User: The target is a SLATT domain-containing protein from Actinomycetes.

Target sequence: MALFFSTGVIAFPIGTGAFLGAFFDTVAVRLESGRRGSRLPALAALYADGELSHGRASAALAELDLVRAELARFTPDQVVWDADDPAAQPPWGENIAPTISSLANWFVTSDGRPMLDVLASALDASSRIGQPLRIR

Starting binder: SMREYEIEAGKKYLRENGFDDEADFLEENRGKKPREIYELFKKKFPNSEASQFMYLWLAYLDELEQ

Expert: Every structure and change in binding described here is computed, not measured.

User: The first step replaces binder Tyr55, which rests against target Pro91 and Trp92. Rate p.Tyr55Glu as positive, negative, or null for affinity.

Expert: Strongly negative, by prediction. No reliable binding arrangement emerges, probably because a charged carboxylate is a poor partner for those two nonpolar rings.

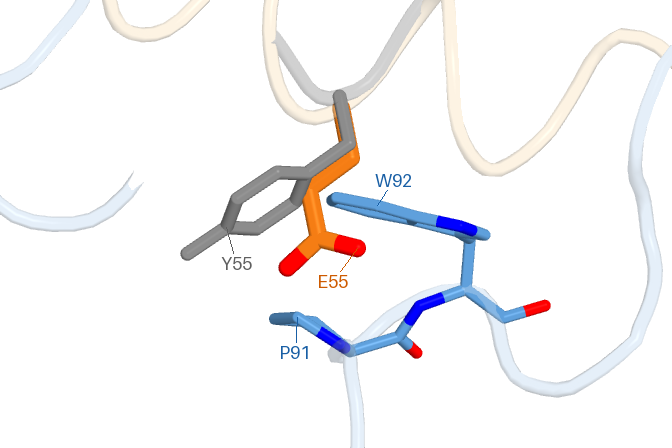
Replacement p.Tyr55Glu overlaid on the template's pose, with the old side chain gray, the new orange, and target Pro91 and Trp92 blue. The close-ups each come from a single predicted structure, whose polar contacts are dashed; only those that persist from model to model count as bonds in the text.

User: Is complex formation favoured or disfavoured by p.Tyr55Ile, at the same contact?

Expert: Heavily disfavoured in the model, again without a dependable placement. Hydrophobicity alone seems insufficient: isoleucine lacks tyrosine's reach and flat face.

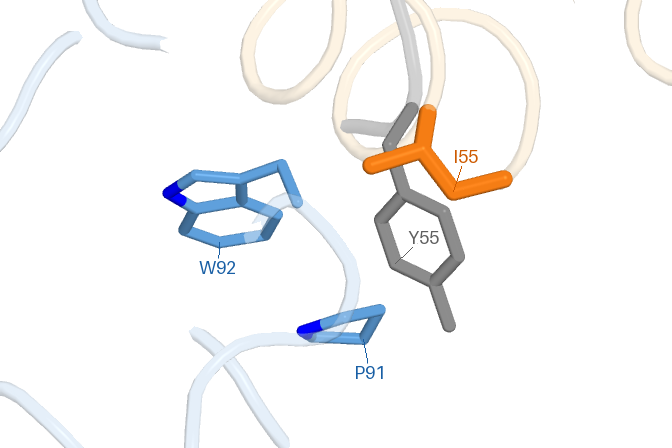
Replacement p.Tyr55Ile overlaid on the template's pose, beside target Pro91 and Trp92.

User: Binder Gln52 touches target Trp92 and Ile96 and hydrogen-bonds to the backbone of Asn95 and Trp106. Tell me if p.Gln52Ile compromises binding.

Expert: Yes, predicted binding is severely compromised, and the binder's position becomes uncertain. Isoleucine's side chain cannot hydrogen-bond to target Trp106, which may remove an anchor.

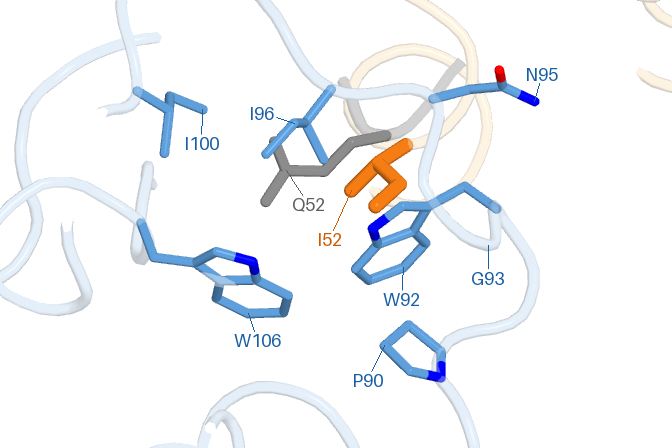
Replacement p.Gln52Ile overlaid on the template's pose, near target Trp92, Asn95, Ile96 and Trp106.

User: Binder loop residue Glu49 touches target Pro98 and shares a backbone hydrogen bond with Ala97. Does p.Glu49Trp disrupt association?

Expert: Yes, association is predicted to suffer. No convincing complex forms; perhaps the bulky indole is hard to fit where the two loops meet.

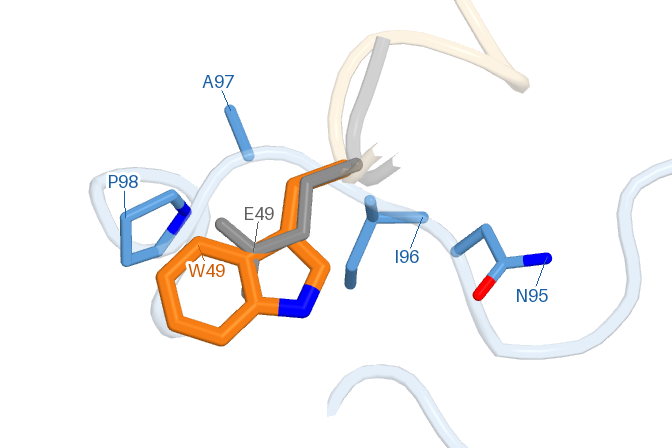
Replacement p.Glu49Trp beside target Asn95 through Pro98.

User: Would swapping the template for p.Glu49Gly, at that same position, improve our hit?

Expert: Yes, a large predicted improvement, and it becomes the template. Glycine gives up target Pro98 but keeps the bond to Ala97. Elsewhere, binder Tyr5 and Ala9 gain contact with target Asp111, and binder Tyr13 with target Val108. A more flexible loop may let the first helix settle against the target.

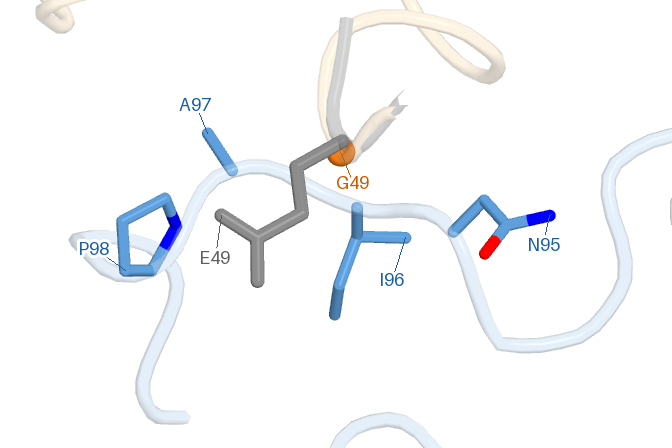
Replacement p.Glu49Gly beside target Asn95 through Pro98.

User: Binder Trp57 lies against target Ser110 and hydrogen-bonds to its backbone. Is p.Trp57Leu positive, negative, or null for affinity?

Expert: Strongly positive, as modelled, so it joins the template. Leucine only grazes Ser110, but binder Phe53 and Leu56 now reach that serine, and Leu56 trades target Trp92 for Thr109. Removing bulk plausibly lets their helix sit closer to this target loop.

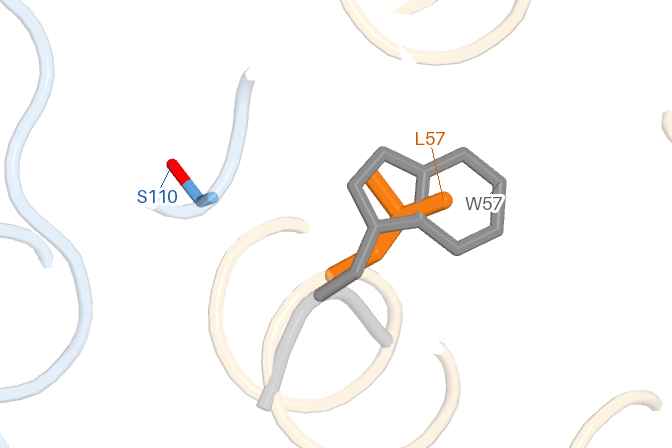
Replacement p.Trp57Leu beside target Ser110.

User: Binder loop residue Ser48 just brushes target Asn95. Is complex formation favoured or disfavoured by p.Ser48Tyr?

Expert: Strongly disfavoured, by prediction. Tyrosine merely skims target Ala97, while binder Leu56 returns from target Thr109 and Ser110 to Trp92, and binder Tyr60 loses target Phe4. The larger residue apparently shifts the helix that follows it.

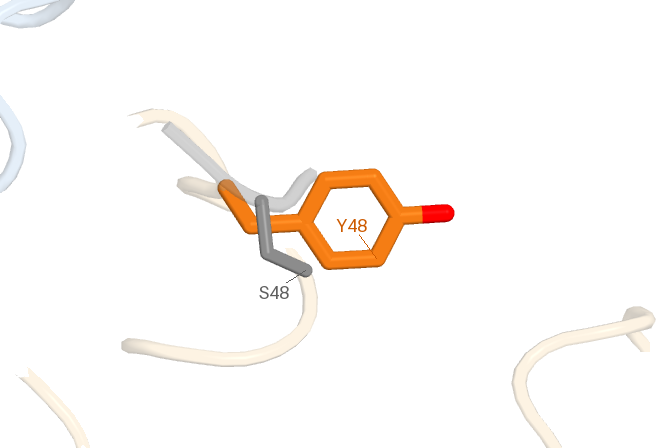
Replacement p.Ser48Tyr with the template overlaid on the new pose and no target residue near enough to draw.

User: Binder Leu64 contacts target Ala2 and Phe4. Tell me if p.Leu64Met compromises binding.

Expert: No, predicted binding is intact, though no better, so leucine stays. Methionine keeps only target Ala2, suggesting that this position's contact with Phe4 is dispensable.

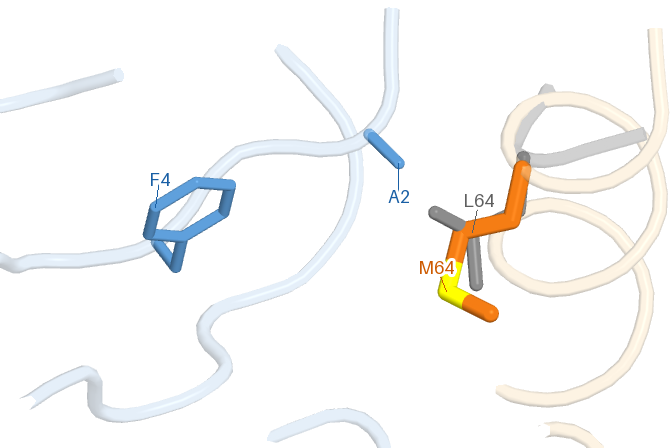
Replacement p.Leu64Met beside target Ala2 and Phe4.

User: Back at binder Tyr55, against target Pro91 and Trp92, does p.Tyr55Arg disrupt association?

Expert: Yes, modelled association is badly disrupted, leaving no trustworthy arrangement. Arginine can stack on tryptophan, but like glutamate and isoleucine, it seems unable to stand in for an aromatic ring here.

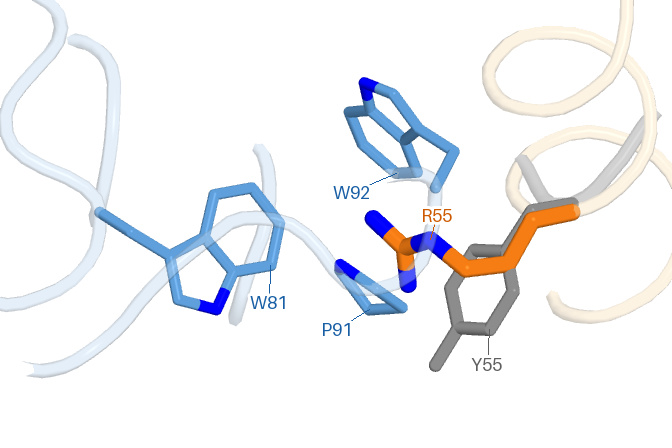
Replacement p.Tyr55Arg overlaid on the template's pose, near target Trp81, Pro91 and Trp92.

User: Binder Tyr5 touches and hydrogen-bonds to target Asp111. Would adopting p.Tyr5Arg improve our hit?

Expert: No, it is predicted to be a lateral change, and the template stands. Despite the opposite charges, arginine forms no lasting contact. Binder Glu6 gains a hydrogen bond to target Ser110, which may compensate.

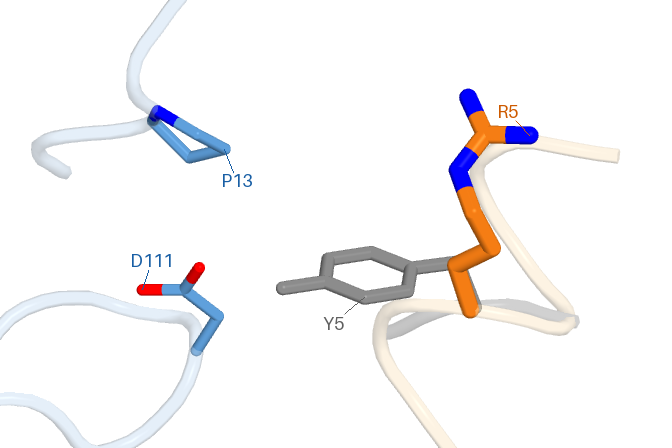
Replacement p.Tyr5Arg near target Pro13 and Asp111.

User: Binder Tyr60 sits against target Ala2, Phe4, Gly15 and Ser110. Rate p.Tyr60Arg for affinity.

Expert: Null, by prediction, so it is not kept. Arginine hydrogen-bonds to target Ser110 and the backbone of Leu3 and Gly15, and reaches Pro13, but both it and binder Leu64 lose target Phe4. Polar gains may cancel against lost packing.

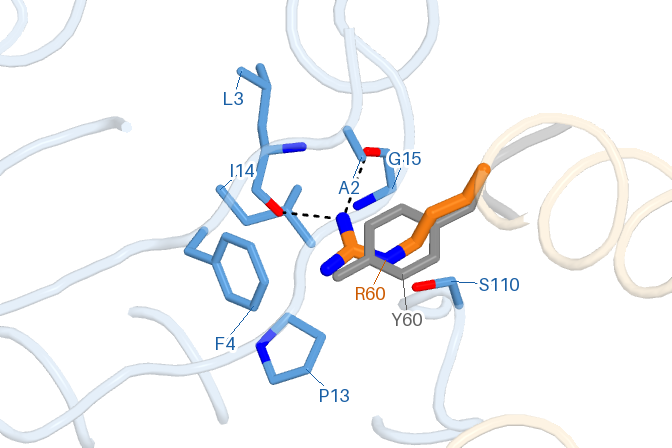
Replacement p.Tyr60Arg among target Ala2, Leu3, Phe4, Pro13, Gly15 and Ser110.

User: Binder Tyr13 leans on target Val108 and Gly112. Does p.Tyr13Ile favour or disfavour complex formation?

Expert: Formation is sharply disfavoured in the model. Isoleucine scarcely reaches target Asp111 and Gly112, and binder Tyr5 and Ala9 lose their hold on that aspartate. The long aromatic side chain probably braces the first helix against the target.

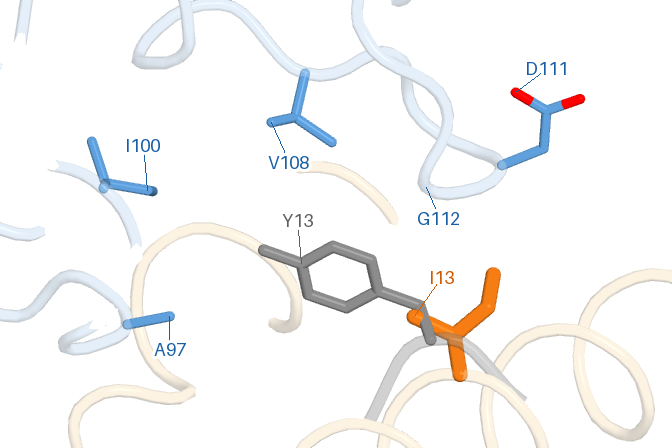
Replacement p.Tyr13Ile near target Val108, Asp111 and Gly112.

User: This step revisits binder Tyr60, on target Ala2, Phe4, Gly15 and Ser110. Tell me if p.Tyr60Phe compromises binding.

Expert: It doesn't; it strengthens predicted binding and enters the template. Phenylalanine keeps those contacts and adds target Pro13. Binder Glu6 also hydrogen-bonds to target Ser110, though close to the like-charged Asp111. Dropping the hydroxyl probably spares the cost of burying a polar group while preserving the ring's packing.

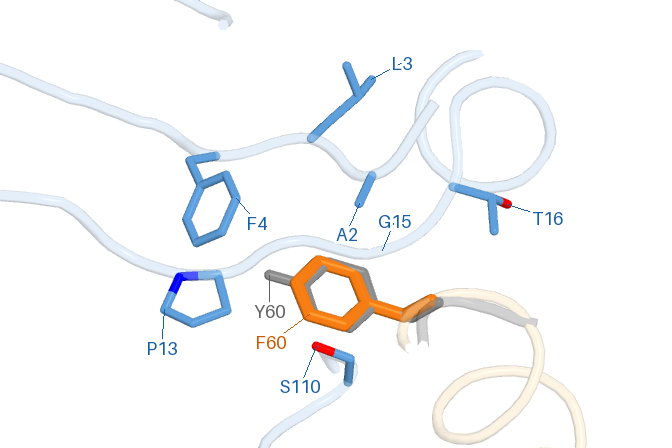
Replacement p.Tyr60Phe among target Ala2, Phe4, Pro13, Gly15 and Ser110.

User: Binder Leu56 nestles against target Gly15, Phe19, Thr109 and Ser110. Does p.Leu56Met disrupt association?

Expert: No, computed association is essentially unaffected, and leucine remains. Methionine touches target Phe19 and Trp92, apparently an even exchange of packing.

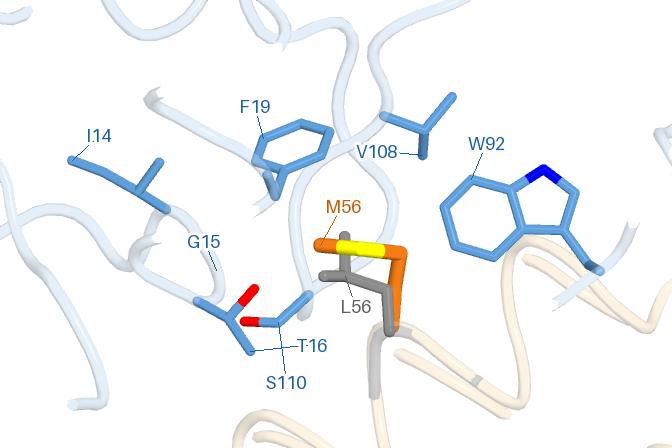
Replacement p.Leu56Met among target Gly15, Phe19, Trp92 and Ser110.

User: Binder Gly49 shares a backbone hydrogen bond with target Ala97. Would swapping the template for p.Gly49Leu improve our hit?

Expert: No, the prediction is a sideways move, so glycine stays. Leucine keeps the bond and adds contacts with target Asn95 and Pro98. Flexibility alone therefore seems not to explain glycine's earlier gain; removing glutamate's charge without adding tryptophan's bulk may matter more.

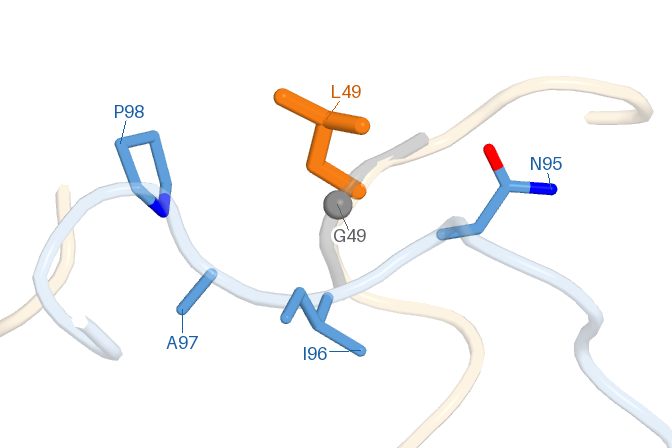
Replacement p.Gly49Leu beside target Asn95 through Pro98.

User: Binder loop residue Asn47 makes glancing contact with target Asn95. Rate p.Asn47Ser as positive, negative, or null.

Expert: Null is the expected effect, and the template is unchanged. Serine's contact is just as faint, suggesting that neither side chain contributes much.

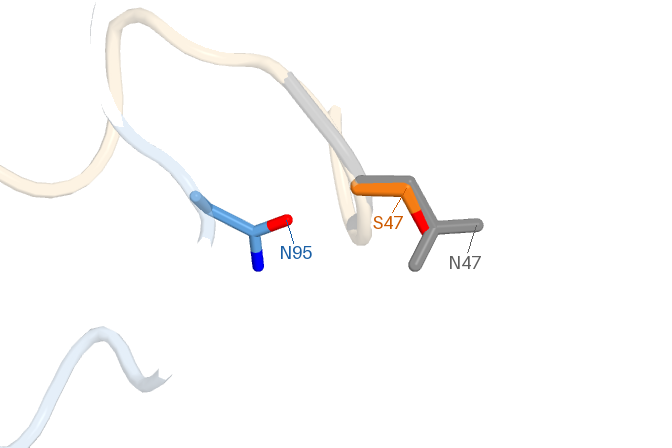
Replacement p.Asn47Ser beside target Asn95.

User: Which design is best overall?

Expert: The one carrying p.Glu49Gly, p.Trp57Leu and p.Tyr60Phe, which is predicted to bind far better than the start.

Its sequence: SMREYEIEAGKKYLRENGFDDEADFLEENRGKKPREIYELFKKKFPNSGASQFMYLLLAFLDELEQ

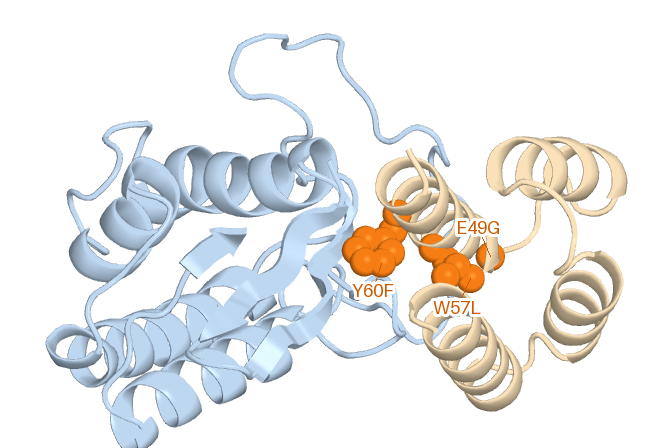
The whole final complex, with the target pale blue, the binder pale orange, and side chains that differ from the start as orange spheres.

User: What does this target want from a binder?

Expert: The predictions favour three aromatic binder residues: Tyr55 against target Pro91 and Trp92, Tyr13 against target Val108 and Gly112, and Phe60 on the target strands bearing Phe4 and Pro13. They also favour binder Gln52 for its hydrogen bond to the target's backbone, glycine or leucine at binder position 49, leucine or methionine at 56, and leucine over tryptophan at 57.

Binder positions 5, 47 and 64 tolerate the replacements tried. The predictions argue against losing the rings at 13 and 55, isoleucine at 52, tyrosine at 48, and glutamate or tryptophan at 49.